A tryptophan on a loop stands out among the residues of this binding site. The target is a bacterial N-acetyltransferase domain-containing protein, and its designed partner is a 91-residue minibinder.

Target sequence: MFVIEEVKSEDQKMAVVAEILKDLPEWFGIPESTQAYIEGAKDLRVWAAYQESDVVGFISLSYSSEECAEIDCLGVKKSFQGQGIGRELITTIEREAVKQVDYLQVKTVAEGSNKDYDRTNVFYRSLGFKKLEIFPQLWDLKNPCQILIKKIN

Starting binder sequence: MEREREYAQKALRITLVEFLKQGKKSVSEKDFKKVLKEALKEAKKDFPEIKGFENSEEFKEIVSYYIKSSKKGDKIDLRALFELLKKGQHP

Predicted complex (target, then binder):
Amino acid sequence: MFVIEEVKSEDQKMAVVAEILKDLPEWFGIPESTQAYIEGAKDLRVWAAYQESDVVGFISLSYSSEECAEIDCLGVKKSFQGQGIGRELITTIEREAVKQVDYLQVKTVAEGSNKDYDRTNVFYRSLGFKKLEIFPQLWDLKNPCQILIKKIN
Amino acid sequence: MEREREYAQKALRITLVEFLKQGKKSVSEKDFKKVLKEALKEAKKDFPEIKGFENSEEFKEIVSYYIKSSKKGDKIDLRALFELLKKGQHP
């Protein structure tokens, strides 16, 4: 049983993001990029999932434009994956984002490059996200950026 | 050329993080380049084999790409810059 709550304090947003991402080096293995997610969370709305008072996951929400929200970052501790926590975190921000926009996007590594990101793609696709476009050079050629988009309204 | 690009990108990420720690959302190109000069020294620790690249036209082109692609008006937008610098790290 887990409970999702919005984290409002800047320091607590940073602490939540840092704790979860240190458990996920397979996805978040560049220290400077991880620190940028942590620092950037101060300016975003963040929700955390808790199990028996322990933080086990989070999601951060940004707006890519006046018409499209974005999953800025999503993480669930490895030992808690596969329990629907990521799905409920996404559902939570969909309920908030639909108040402002009709679309929610996420940027991830395209299928075919990495087993861990292949699972991430399956996860988003199972939640109704659709392939929009690949930008092979947005990040680097070894990590082609796939935009996935969902009509939430 | 891939190692040199990685060196430049590491320095750019260090620079980005320094301004984010200060709570900034945007910075001038002038201020950005000042901090980048120091970040190159830090990044060099992981790229000791690279000599003189920070003075090359290729380095200037890489930095110019990131600055121009992340500008909103006259200032570098730090979230836009981070979007370009995500390497192997995404939700």
């Amino acid at each position: 049983m887990f409970v999702i709550e919005e984290v409002k304090s800047e320091d607590q947003k940073m602490a939540v993001v840092a704790e979860i991402l240190k458990d996920l080096p397979e996805w978040f293995g560049i220290p400077e990029s991880t620190q940028a997610y942590i620092e950037g969370a101060k300016d975003l709305r963040v929700w955390a999932a808790y199990q028996e008072s322990d933080v086990v996951g989070f999601i951060s929400l940004s707006y890519s434009s006046e018409e499209c929200a974005e999953i800025d970052c999503l993480g669930v501790k490895k030992s808690f994956q596969g329990q629907g926590i990521g799905r409920e975190l996404i559902t939570t921000i969909e309920r908030e984002a639909v108040k402002q926009v009709d679309y929610l996007q996420v940027k991830t590594v395209a299928e075919g490059s990495n087993k861990d990101y292949d699972r991430t793609n399956v996860f988003y696709r199972s939640l109704g996200f659709k392939k929009l476009e690949i930008f092979p050079q947005l990040w680097d050629l070894k990590n082609p950026c796939q935009i996935l988009i969902k009509k939430i309204n | 050329m891939e190692r040199e690009r990685e060196y430049a990108q590491k320095a750019l990420r260090i620079t980005l993080v320094e301004f984010l720690k200060q709570g900034k959302k945007s910075v001038s190109e002038k201020d950005f380049k000042k901090v980048l000069k120091e970040a190159l020294k830090e990044a060099k620790k992981d790229f000791p084999e690279i000599k003189g690249f920070e003075n090359s036209e290729e380095f200037k082109e890489i930095v110019s790409y990131y600055i121009k692609s992340s500008k909103k008006g006259d200032k570098i937008d730090l979230r836009a810059l981070f979007e370009l610098l995500k390497k192997g790290q995404h939700p």

Every verdict on binding comes from assessing predicted structures, and nothing is measured. Each mutant makes one substitution in the current lead, which is the best binder so far and initially the starting design.

Problem: Binder Glu83, in helix 4, forms a salt bridge with target Lys107 and a backbone hydrogen bond to Trp139, but lies near the target's like-charged Glu70. What does proline in place of Glu83 do?

Solution: The mutant comes out behind in the prediction. The backbone bond survives, but the salt bridge gives way to packing and the binder shifts, possibly because proline distorts the helix.

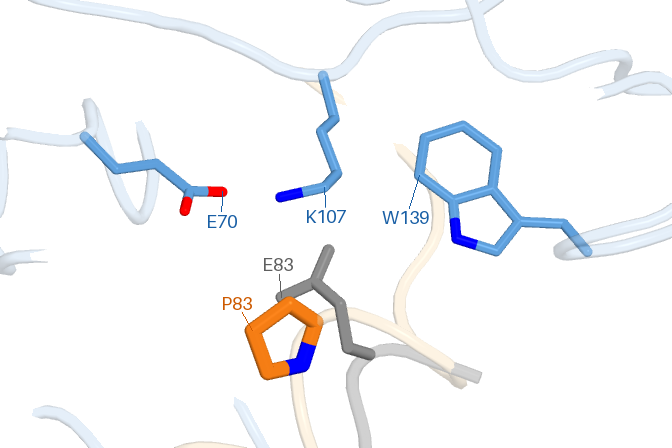
Proline (orange) in place of Glu83 (gray), with target Glu70, Lys107 and Trp139 in blue. Throughout, dashed lines are the polar contacts of just the one model drawn; the text counts only contacts that most of the models share.

Problem: In helix 1, binder Lys10 pairs with target Glu32. How does aspartate in place of Lys10 fare?

Solution: It is predicted to impair binding. Aspartate only grazes target Ile30, and losing the attraction to Glu32 is the likely cost.

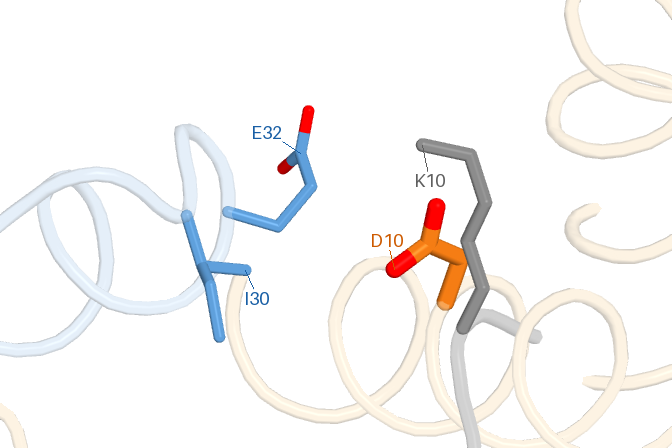
Aspartate in place of Lys10, with target Ile30 and Glu32.

Problem: Binder Arg79, in helix 4, rests on target Leu44 and forms a salt bridge with Asp72. What about tryptophan in place of Arg79?

Solution: The modelled interaction gets weaker. The ring lies against target Gly40 and Leu44, which apparently cannot repay the lost charge pair.

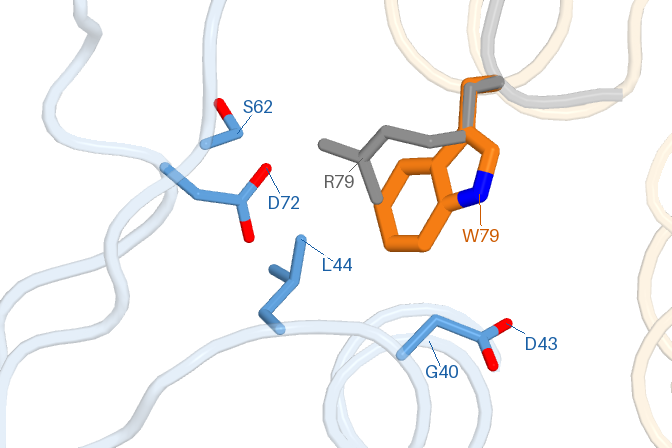
Tryptophan in place of Arg79, with target Gly40, Leu44 and Asp72.

Problem: Binder Phe82, also in helix 4, covers target Ser33, Ala36 and Tyr37. What follows from proline in place of Phe82?

Solution: This mutant is expected to be a far weaker binder. Proline makes no lasting contact, the binder moves, and its Arg79 loses target Leu44 and Asp72. Both lost packing and helix strain may contribute.

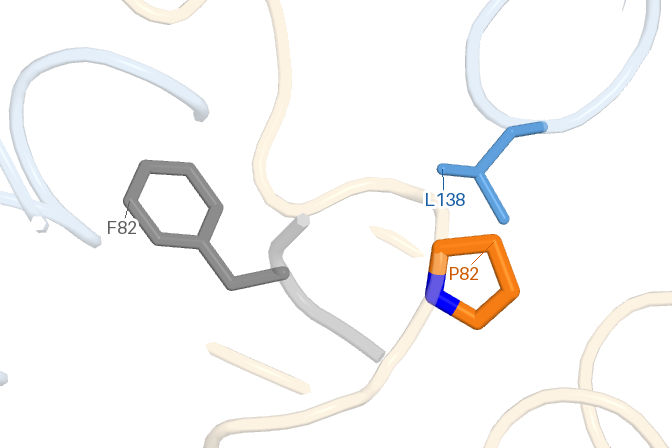
Proline in place of Phe82, with target Leu138.

Problem: In the binder's tail loop, the His90 backbone hydrogen-bonds to target Tyr117. What does tyrosine in place of His90 bring?

Solution: Predicted binding is about the same. Tyrosine meets target Leu24, Trp27, Phe28 and Gly75 and bonds to the Val76 backbone, perhaps just offsetting the lost Tyr117 bond.

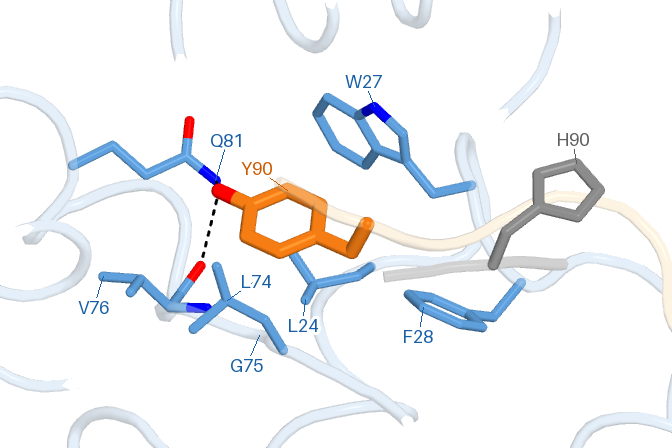
Tyrosine in place of His90, with target Leu24, Trp27, Phe28 and Val76.

Problem: How does asparagine in place of Glu83, the partner of target Lys107 and Trp139, compare?

Solution: It comes out level in the prediction. The Trp139 backbone bond remains, and relief from repulsion by target Glu70 may balance the missing salt bridge.

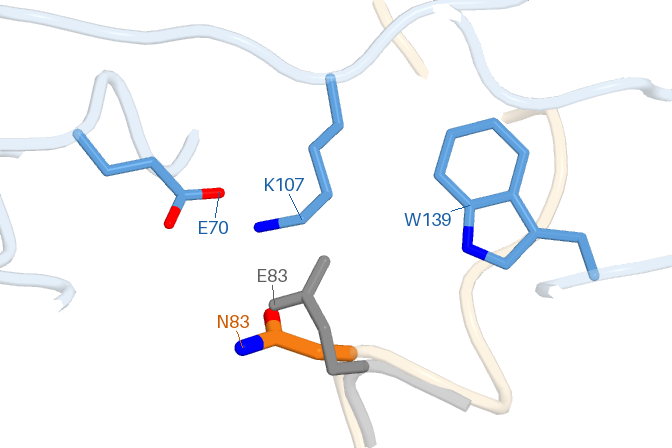
Asparagine in place of Glu83, with target Glu70, Lys107 and Trp139.

Problem: Binder Lys87, just past helix 4, leans on target Ile30 and Asp140. What happens with glycine in place of Lys87?

Solution: The substitution is predicted to improve binding, and this mutant becomes the current lead. Glycine only brushes target Trp139, Asp140 and Asn143, but binder Leu85 gains a backbone hydrogen bond to target Ser33. Added flexibility may let the neighboring backbone settle.

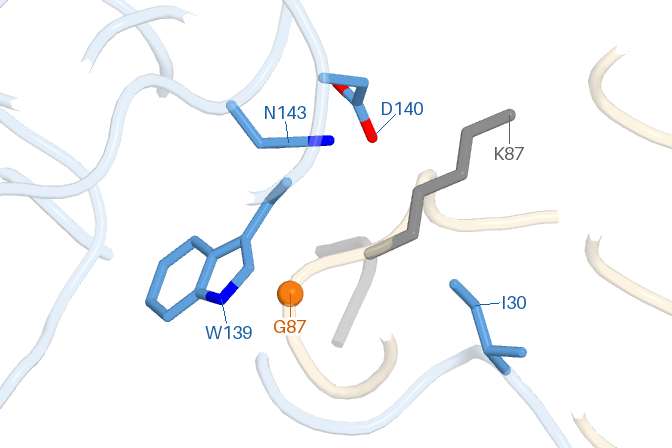
Glycine in place of Lys87, with target Ile30, Trp139, Asp140 and Asn143.

Problem: Binder Leu84, in helix 4, sits against target Leu138. What is the effect of methionine in place of Leu84?

Solution: The modelled interaction hardly changes. Methionine skims target Leu138 and Trp139, suggesting that close packing here matters little.

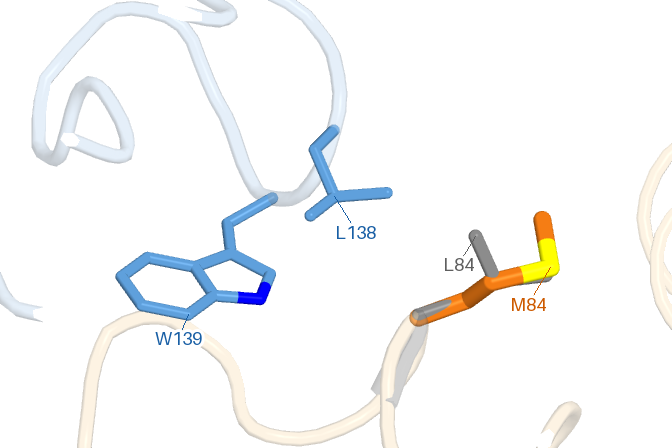
Methionine in place of Leu84, with target Leu138 and Trp139.

Problem: Binder Arg13, in helix 1, lies along target Ile30 and Glu32 and hydrogen-bonds to Ser33. How does tyrosine in place of Arg13 perform?

Solution: It comes out far behind in the prediction. Tyrosine keeps target Glu32 and Ser33 but misses Ile30, while binder Phe82 and Leu85 lose Ser33. Arginine's reach and positive charge probably help seat both helices beside this acidic spot.

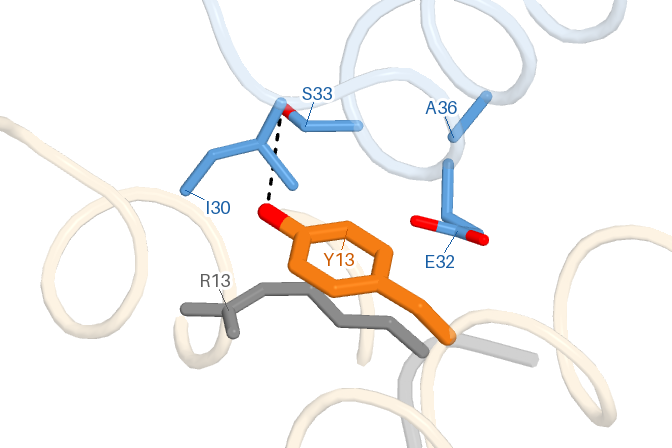
Tyrosine in place of Arg13, with target Ile30, Glu32 and Ser33.

Problem: In the current lead's tail, Gln89 makes only glancing contact with target Ile30. What about proline in place of Gln89?

Solution: Expected binding stays much the same. Proline rests against target Trp27 and Tyr117, and a loop presumably accepts its ring more readily than a helix does.

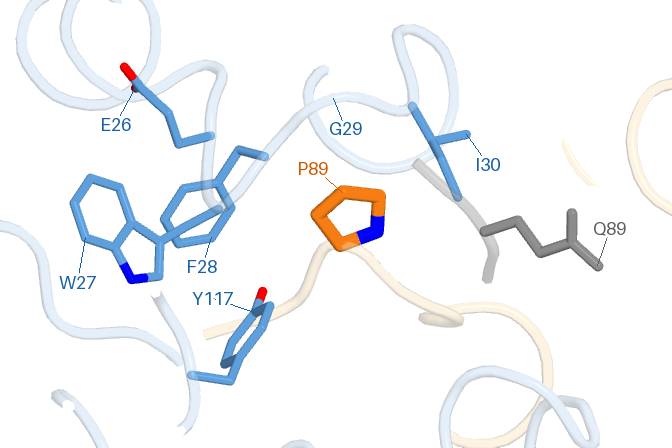
Proline in place of Gln89, with target Trp27, Ile30 and Tyr117.

Problem: Binder Leu85, in helix 4, bonds through its backbone to target Ser33. What comes of phenylalanine in place of Leu85?

Solution: The substitution is computed to be neutral. That bond disappears, as does binder Phe82's contact with Ser33, but a new hydrogen bond from binder Lys86 to the target's Asp72 backbone may compensate.

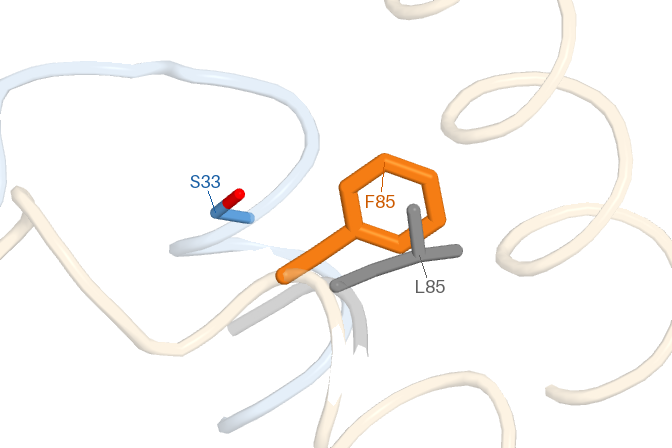
Phenylalanine in place of Leu85, with target Ser33.

Problem: Binder His90 now touches target Trp27 and Tyr117 and bonds to the Glu26 backbone. How does asparagine in place of His90 fare?

Solution: The prediction is roughly a tie. Those contacts give way to a seemingly equivalent set of backbone hydrogen bonds, from binder Asn90, Gln89 and Pro91 to target Tyr117, Tyr37 and Tyr124, respectively.

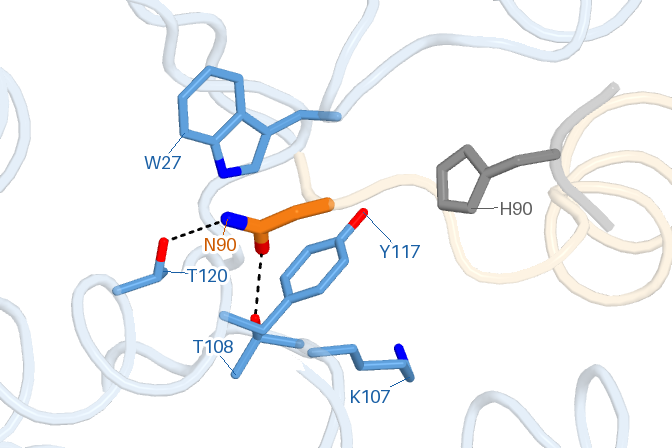
Asparagine in place of His90, with target Trp27 and Tyr117.

Problem: Binder Glu83 still holds target Lys107 and Trp139, with the target's acidic Glu70 and Asp72 nearby. What does glutamine in place of Glu83 do?

Solution: Modelled binding holds steady. Glutamine keeps the Trp139 backbone bond and hydrogen-bonds to Glu70, while binder His90 leaves target Tyr117. Again, the lost attraction and repulsion may cancel.

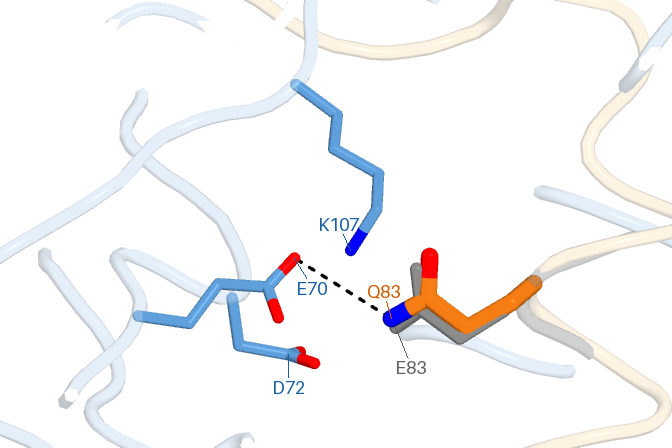
Glutamine in place of Glu83, with target Glu70, Asp72 and Lys107.

Problem: Binder Lys86 ends helix 4, touching target Tyr37 and pairing with Asp72. What happens with glutamate in place of Lys86?

Solution: The substitution is computed to be strongly unfavorable. Glutamate contacts target Ser33, Ala36 and Tyr37, but the salt bridge is gone, the binder shifts, and its Phe82 and Leu85 lose Ser33. Repulsion from target Glu70 and Asp72 is a plausible cause.

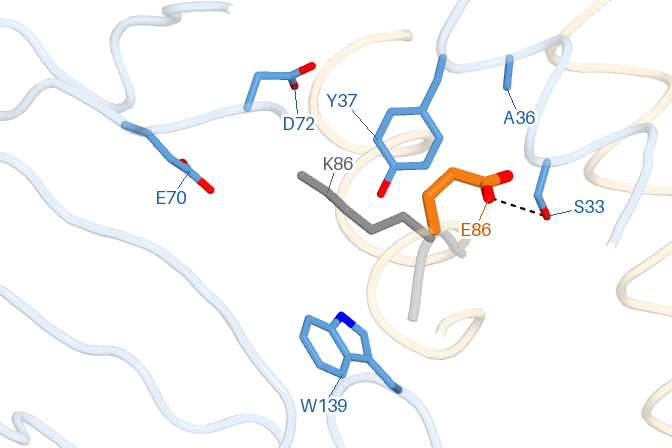
Glutamate in place of Lys86, with target Ser33, Tyr37, Glu70 and Asp72.

Problem: What follows from aspartate in place of Gln89, the tail residue that grazes target Ile30?

Solution: Little changes in the prediction. Aspartate nestles against target Phe28, Ile30 and Ser33 and hydrogen-bonds with Gly29, Ile30 and Tyr37. Other contacts form too, but binder Glu83 loses its salt bridge. The contacts alone do not explain the tie.

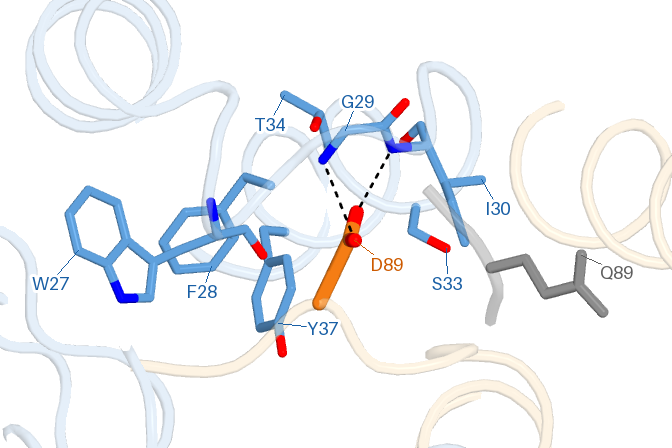
Aspartate in place of Gln89, with target Phe28, Gly29, Ile30 and Tyr37.

Problem: How does alanine in place of His90, which contacts target Glu26, Trp27 and Tyr117, compare?

Solution: This mutant comes out ahead in the prediction and becomes the current lead. Alanine fits against target Thr108 and Trp139, with a backbone bond to Tyr117. Binder Glu83 adds a hydrogen bond to Trp139, and binder Gln89 reaches target Gly29 and Ser33. A methyl group may fit where histidine, tyrosine and asparagine cannot.

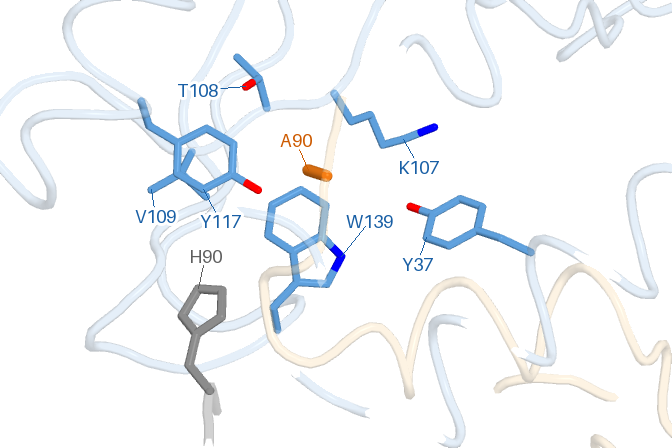
Alanine in place of His90, with target Thr108, Tyr117 and Trp139.

Problem: Binder Val17, in helix 1, sits against target Gln35 and Ala36. What does arginine in place of Val17 bring?

Solution: The modelled interaction gets much weaker. Arginine retains only Gln35, probably because a long, charged side chain fits poorly between closely packed helices.

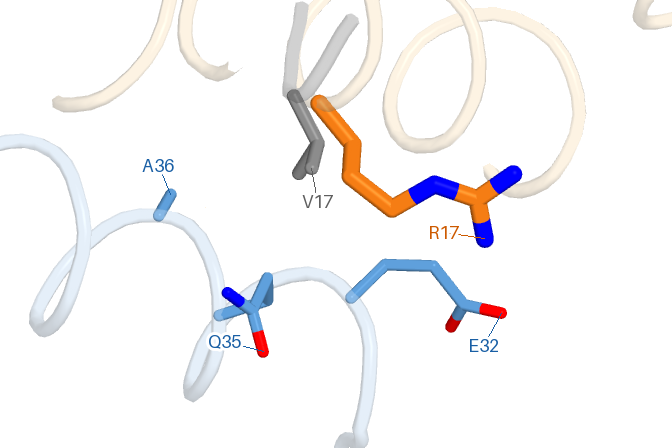
Arginine in place of Val17, with target Glu32, Gln35 and Ala36.

The best design overall carries glycine in place of Lys87 and alanine in place of His90, and is expected to be a far stronger binder than the starting design.

Final binder sequence: MEREREYAQKALRITLVEFLKQGKKSVSEKDFKKVLKEALKEAKKDFPEIKGFENSEEFKEIVSYYIKSSKKGDKIDLRALFELLKGGQAP

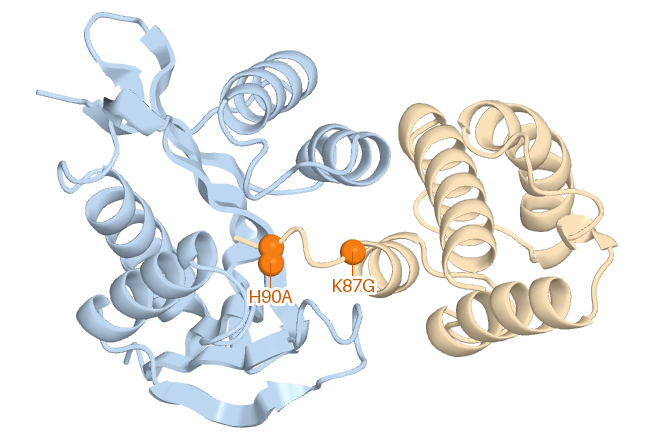
The final complex, with the target pale blue, the binder pale orange and the side chains that differ from the start as orange spheres.

The predictions favor a binder whose helices 1 and 4 meet the target helix bearing Glu32, Ser33 and Ala36. Compact, nonpolar Val17 and aromatic Phe82 supply the binder's packing. Its Lys10 and Arg13 place positive charge by target Glu32, while its Arg79 and Lys86 do so around target Asp72. In the binder's tail, the preference is for flexible glycine at 87 and small alanine at 90, the latter beside target Thr108 and Trp139.

Binder position 83 accepts neutral amides, and positions 84, 85 and 89 tolerate the substitutions tried. The predictions argue against proline in helix 4, against acidic or aromatic replacements like those tried at the basic positions, and against a long, charged side chain at 17. Extra contacts alone do not ensure stronger predicted binding.